# Reshaping an antibody against a bacterial transcriptional regulator

The target is a bacterial transcriptional regulator, or possibly one domain of it. Its site combines a largely hydrophobic helical surface with a more polar neighboring loop.

Target sequence: MKKCSEQSLTDLGTRVRRARLAKGYSQDDFAERCGLHRTYIGSIERGERNFTVLNLIKIAKALDTSVGDLFGDKTSSDQE

The starting binder, an antibody Fv: VH: EVQLQQSGAELVRPGALVKLSCKASGFAIIDYVIHWVKQRPEQGLELIGWIYSGLDLTIYDPKFQDKASITADTSSNTAYLQLSSLTSEDTAVYYCARLDDDYRLYWGQGTTLTVSS VL: DIKMTQSPSSMSASLGESVTITCKASRDIEKYLSWYQQKPWKSPKTLIYYADNLDDGVPSRFSGSGSGQDYSLTISSLESDDTATYYCLQLGSILATFGSGTKLELK

Numbering runs sequentially along each chain. Antibody residues carry a VH or VL prefix, and unprefixed residues belong to the target. At the outset, VH faces mainly the helical stretch from V53 to F71, while VL meets the loop from R49 to T52.

Every structure and binding outcome here is a computer prediction, not a measurement. Each design is compared with the baseline, the best one so far, and its replacements are kept only if it improves on that.

## 1. What does VH T58V/I59E do?

VH T58 has no steady target contact, while VH I59 packs against F71. The pair is predicted to be harmless, with no gain, so the baseline stays. VH V58 remains out of contact, VH E59 only grazes C4, and VH L99 loses V53. This position's contact with F71 seems dispensable.

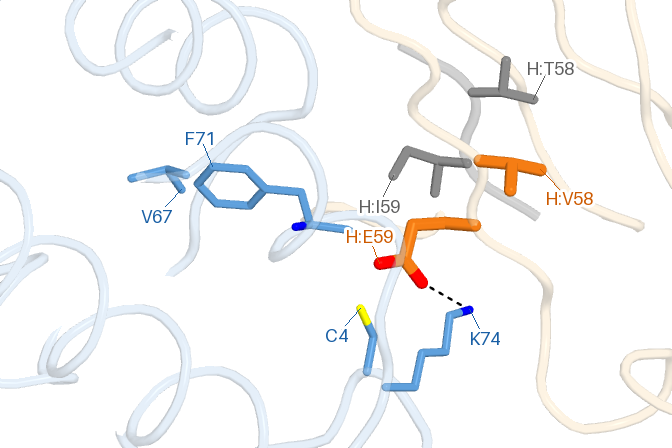
VH T58V/I59E with C4, V67 and F71, showing old side chains in gray, new ones in orange and target residues in blue. In every panel, a dashed line is a polar contact in that particular model; the text follows the consensus of the predictions, so the two can differ.

## 2. How does VH L99F fare?

VH L99, in CDR-H3, rests on V53 and L54. Phenylalanine here is predicted to be harmful. The ring keeps both partners, but VH I59 loses F71. Perhaps the extra bulk nudges the interface, though the contacts offer no clear explanation.

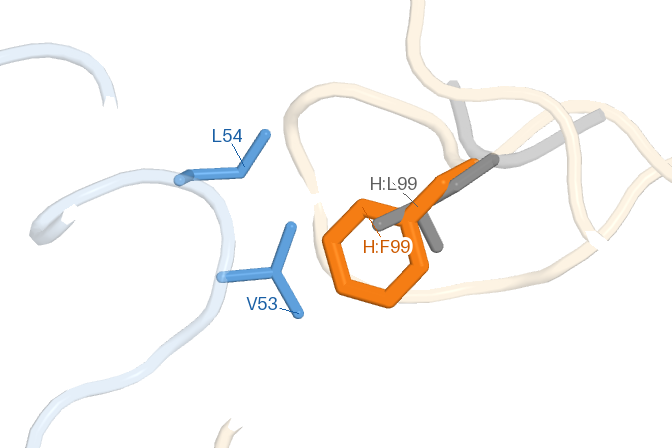
VH L99F with V53 and L54.

## 3. What comes of VH V33I?

VH V33, in CDR-H1, sits against V53. The prediction is that this small enlargement is harmful. VH I33 keeps V53 and also reaches I57, so an added contact need not mean a better fit. The space may simply be tight.

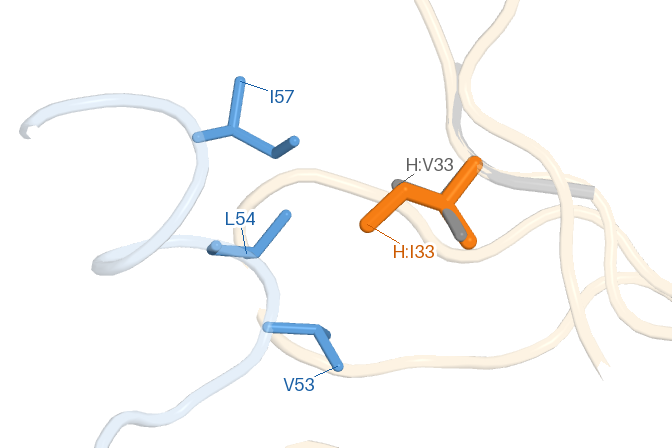
VH V33I with V53, L54 and I57.

## 4. What happens with VH I59D/VL I94E?

VH I59 touches F71. VL I94, in CDR-L3, packs against F51, L56 and F71 and shares a backbone hydrogen bond with F51. Together the replacements are predicted to be very harmful.

The pose shifts, and VH D59 only brushes K3. VL E94 keeps the backbone bond but trades its hydrophobic partners for V53, while VH L55 loses I57 and VH L99 loses V53. Charge beside a greasy patch is a likely cost, though neither replacement is tested alone.

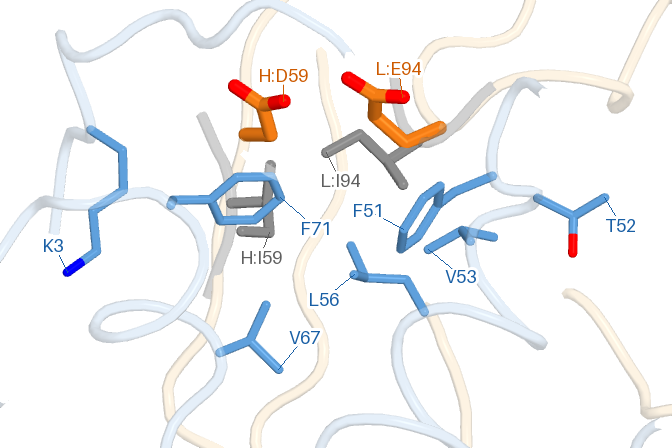
VH I59D/VL I94E with K3, F51, V53, L56 and F71.

## 5. How does VL I94K compare?

This time only VL I94 changes, with its packing on F51, L56 and F71. Lysine is predicted to be harmful. The backbone bond survives, but the side-chain packing disappears and VH L55 loses I57. The patch appears to favor a nonpolar partner over either charge.

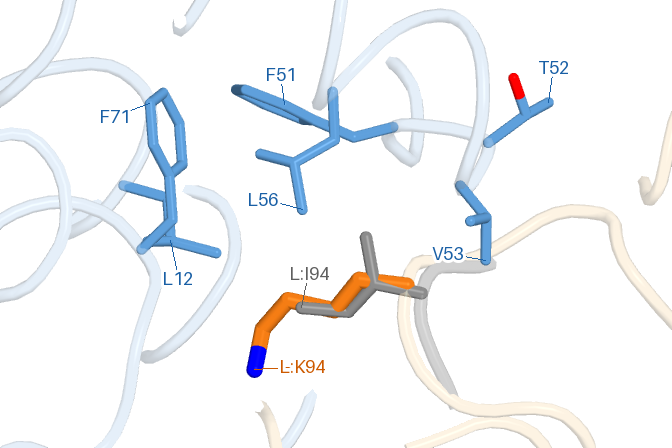
VL I94K with F51, L56 and F71.

## 6. What is the effect of VH Y52W/VL G92S?

VH Y52, in CDR-H2, lies against I57 and K61 and hydrogen-bonds to K61. VL G92 skims N50, F51 and T52. This combination is predicted to be strongly harmful.

VH W52 keeps the packing but loses the hydrogen bond. VL S92 bonds to N50 and the T52 backbone, and VH W50 gains I57, yet VH L55 loses I57 and K61, and VL S93 loses N50. Disruption around K61 may outweigh the gains, but either replacement could be responsible.

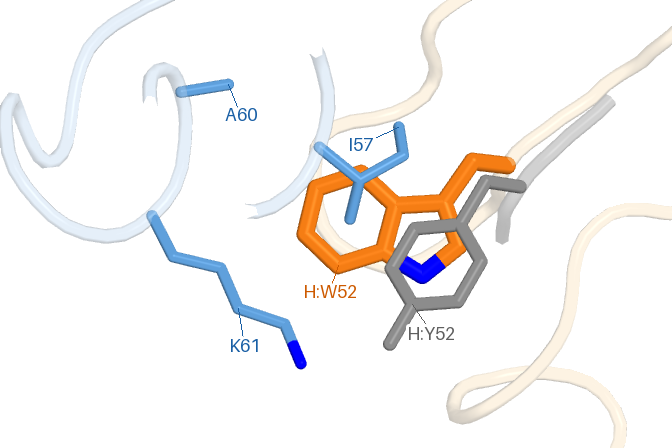
VH Y52W with I57, A60 and K61.

## 7. What does VH V33M do?

Methionine replaces the valine that meets V53, and is predicted to be very harmful. The model no longer places the antibody with confidence, so there are no new contacts to interpret. Taken with isoleucine, this suggests little room for anything longer than valine.

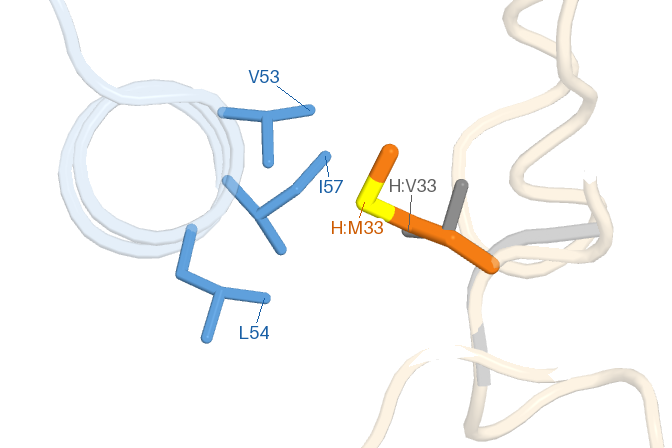
VH V33M with V53, L54 and I57.

## 8. How does VL G92A fare?

VL G92 has only glancing contact with N50, F51 and T52. Adding a methyl group is predicted to be harmless, and the baseline is unchanged. In a shifted pose, VL A92 packs on N50 and makes a backbone bond with T52. VL D28 and VL E30 gain hydrogen bonds to N50, while VL S93 loses its contact there. The rearrangement seems to be an even trade.

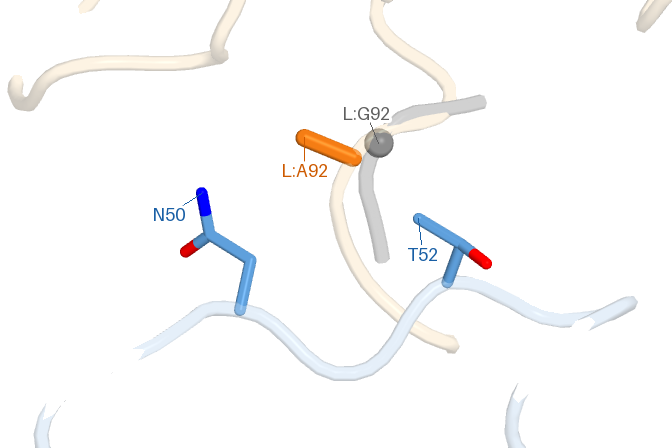
VL G92A with N50 and T52.

## 9. What comes of VH L55T/VL S93R?

VH L55 leans on I57 and K61, and VL S93 on N50. The prediction for the pair is strongly harmful. VL R93 keeps N50 and adds a hydrogen bond, but the shorter VH T55 only grazes K61 and T65. Lost helix packing is a plausible cause, although the bulky arginine may contribute.

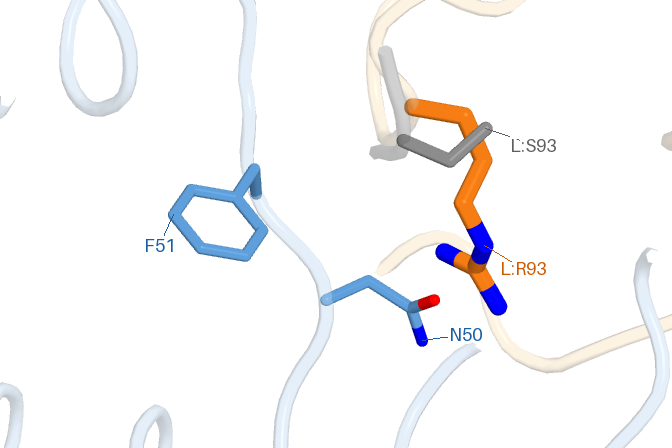
VL S93R with N50 and F51.

## 10. What happens with VL S93G/I94Y?

VL S93 contacts N50, while VL I94 covers F51, L56 and F71. Replacing both is predicted to be helpful, and this design becomes the baseline.

VL Y94 keeps those partners and the F51 backbone bond, and extends to L12 and V53. VL G93 only skims the target, the pose shifts, and VL D28 gains a hydrogen bond to N50. The ring probably fills the hydrophobic patch better, and glycine may help the loop accommodate it, but the credit belongs to the pair.

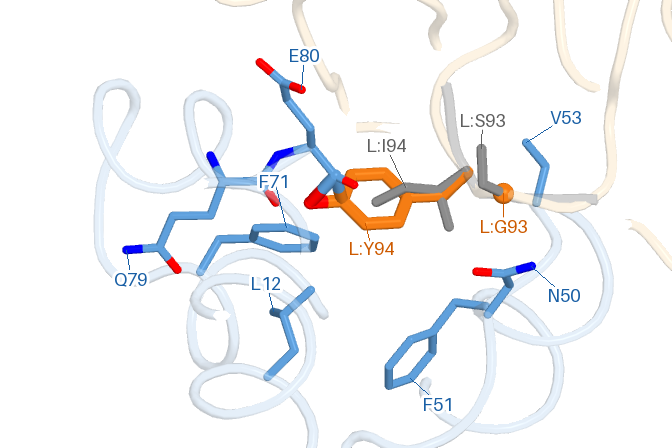
VL S93G/I94Y with L12, N50, F51, V53 and F71.

## 11. What is the effect of VH L57F?

VH L57, in CDR-H2, packs against V67. Phenylalanine is predicted to be helpful, and joins VL S93G/I94Y in the baseline. The ring holds V67 and spreads across L56, A60, S66 and F71, although VH L55 loses I57. It likely covers nonpolar surface that leucine leaves open.

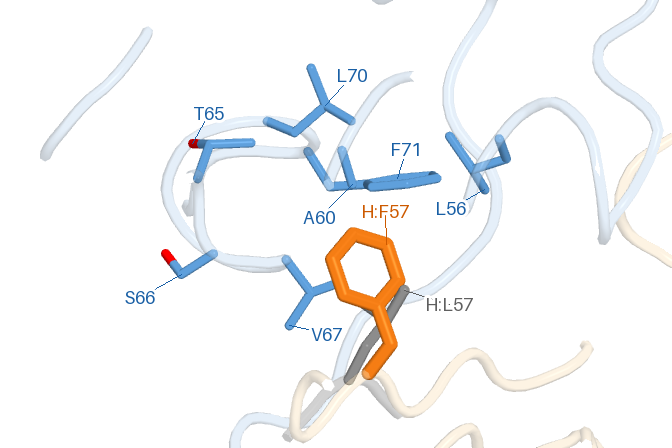
VH L57F with L56, A60, S66, V67 and F71.

## 12. What does VH H35D do?

VH H35 makes only faint contact with V53. Aspartate is predicted to be harmless, and is not carried forward. It has no steady target contact, suggesting that the histidine adds little to the interface.

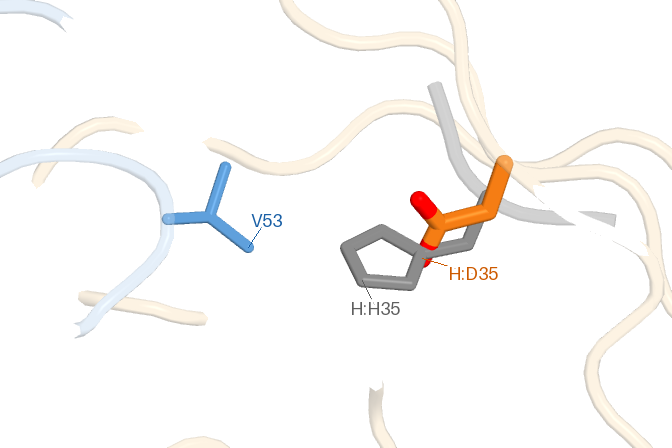
VH H35D with V53.

## 13. How does VH D56E compare?

VH D56 just brushes V67. The longer acid is predicted to be harmless, leaving the baseline in place. VH E56 still only brushes V67, and VH F57 loses S66. This position probably lies too near the edge for the extra length to matter.

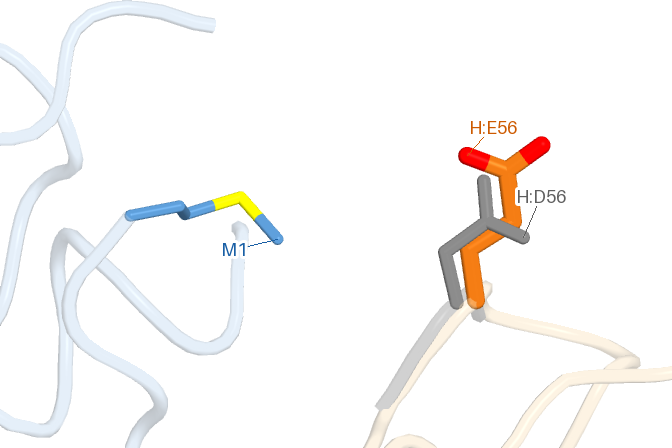
VH D56E with M1.

## 14. What comes of VH L55W/D100E?

In the current baseline, VH L55 packs on A60 and K61, while VH D100 grazes L54. The two replacements are predicted to be harmless, with no gain to keep. VH W55 retains both partners, adds D64 and hydrogen-bonds to the T65 backbone. VH E100 stays marginal, and VH F57 loses S66. There seems to be room for a ring, but little reward.

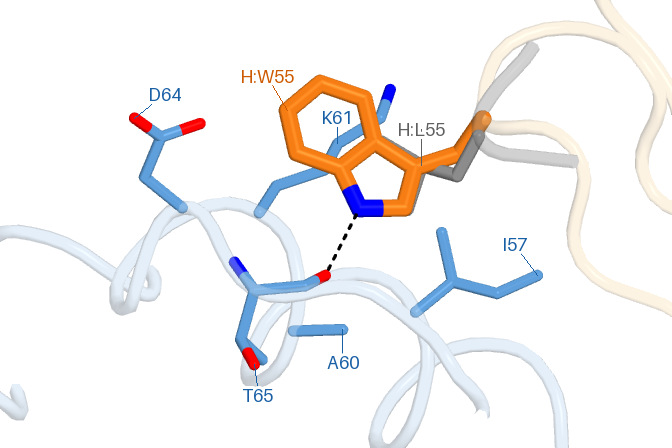
VH L55W with A60, K61, D64 and T65.

## 15. What happens with VL Y32S?

VL Y32, in CDR-L1, rests against T52. Shrinking it to serine is predicted to be harmful. VL S32 has no steady contact with the target, most likely because it is too short to reach.

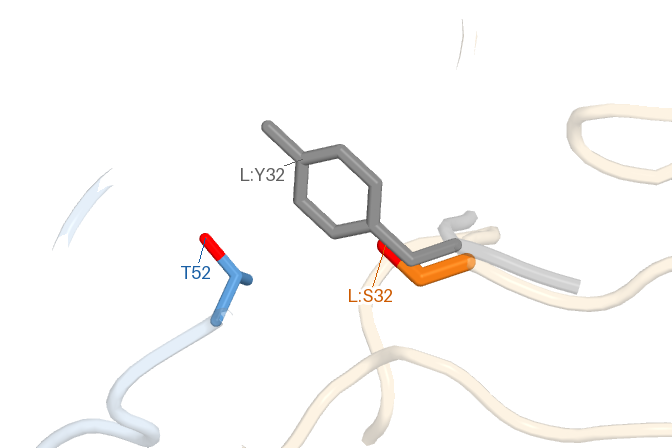
VL Y32S with T52.

## 16. What is the effect of VH L55E/L99Q?

VH L55 covers A60 and K61, and VH L99 covers V53 and L54. Making both polar is predicted to be very harmful.

VH E55 gives up its packing for a hydrogen bond to the V67 backbone, and VH Q99 barely reaches its old partners. VH Y52 also loses K61, and VH W50 loses L56. Weaker nonpolar packing along the helix is the likely cause, though each replacement's share is unknown.

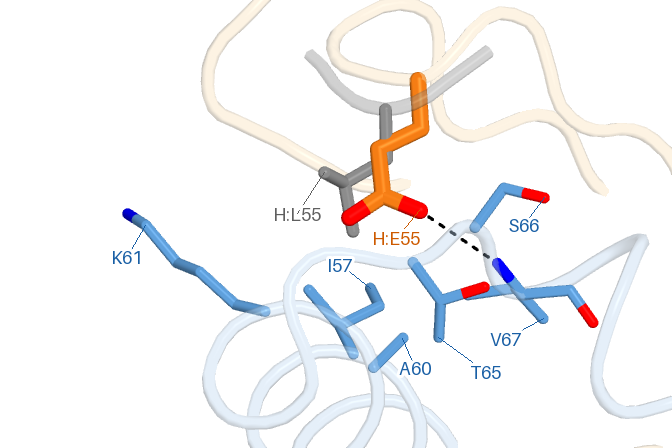
VH L55E with A60, K61 and V67.

## 17. How does VH W50Y/VL G92L fare?

VH W50 packs against V53 and L56, while VL G92 lightly touches N50, F51 and T52. This design is predicted to be strongly harmful.

VH Y50 keeps only V53, VL L92 presses on N50, and the pose shifts. VH L55 regains I57, but VH V33 loses V53 and VH F57 loses A60 and S66. The smaller ring, the bulkier loop residue or both may unsettle the fit.

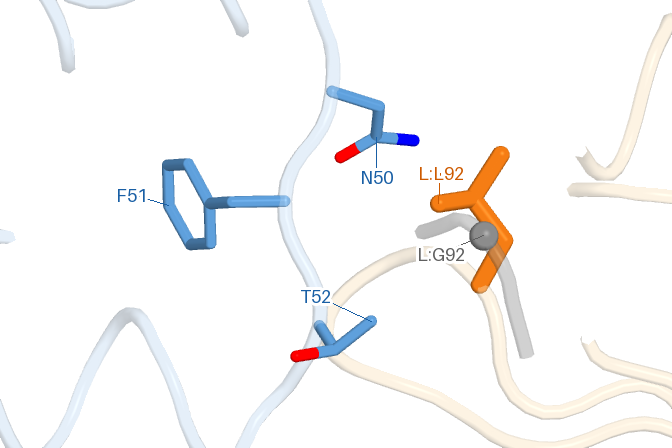
VL G92L with N50, F51 and T52.

## What does this target want?

The best design combines VH L57F with VL S93G/I94Y. It is predicted to bind far better than the start, with a confidently modelled interface.

Final sequence: VH: EVQLQQSGAELVRPGALVKLSCKASGFAIIDYVIHWVKQRPEQGLELIGWIYSGLDFTIYDPKFQDKASITADTSSNTAYLQLSSLTSEDTAVYYCARLDDDYRLYWGQGTTLTVSS VL: DIKMTQSPSSMSASLGESVTITCKASRDIEKYLSWYQQKPWKSPKTLIYYADNLDDGVPSRFSGSGSGQDYSLTISSLESDDTATYYCLQLGGYLATFGSGTKLELK

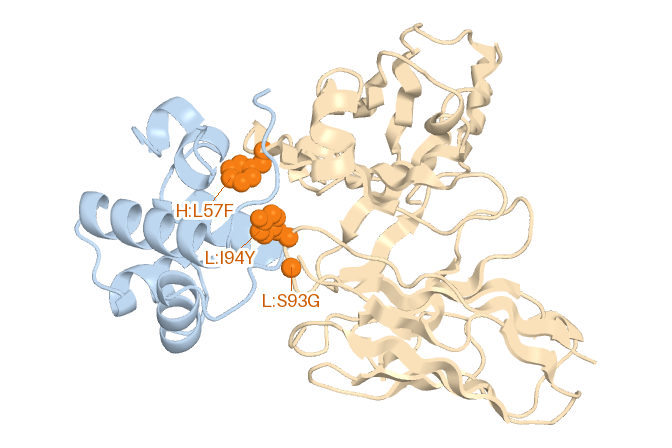
The final complex, with the target in pale blue, the binder in pale orange and side chains that differ from the start as orange spheres.

The predictions favor aromatic coverage of the hydrophobic surface around L56 and F71. VH F57 extends that coverage to A60 and V67. VL Y94, alongside VL G93, reaches L12 and keeps the backbone bond to F51, and in the final model it also meets E6 and Q7.

Along the helix, they favor the existing fit: compact VH V33 on V53, aliphatic VH L99 on V53 and L54, and a sizable nonpolar residue at VH 55. VH W50 and VH Y52, with its hydrogen bond to K61, also look worth keeping, though both were changed only in pairs.

At the polar loop, the models favor a ring at VL 32 against T52 and tolerate glycine or alanine at VL 92. The VL E30 salt bridge to R49, VH Y103 on T52 and L54, and framework contacts near the target's N-terminus remain untested.

The predictions argue against charge at VL 94, extra bulk at VH 33 or VH 99, and trading nonpolar packing on the helix for polar side chains.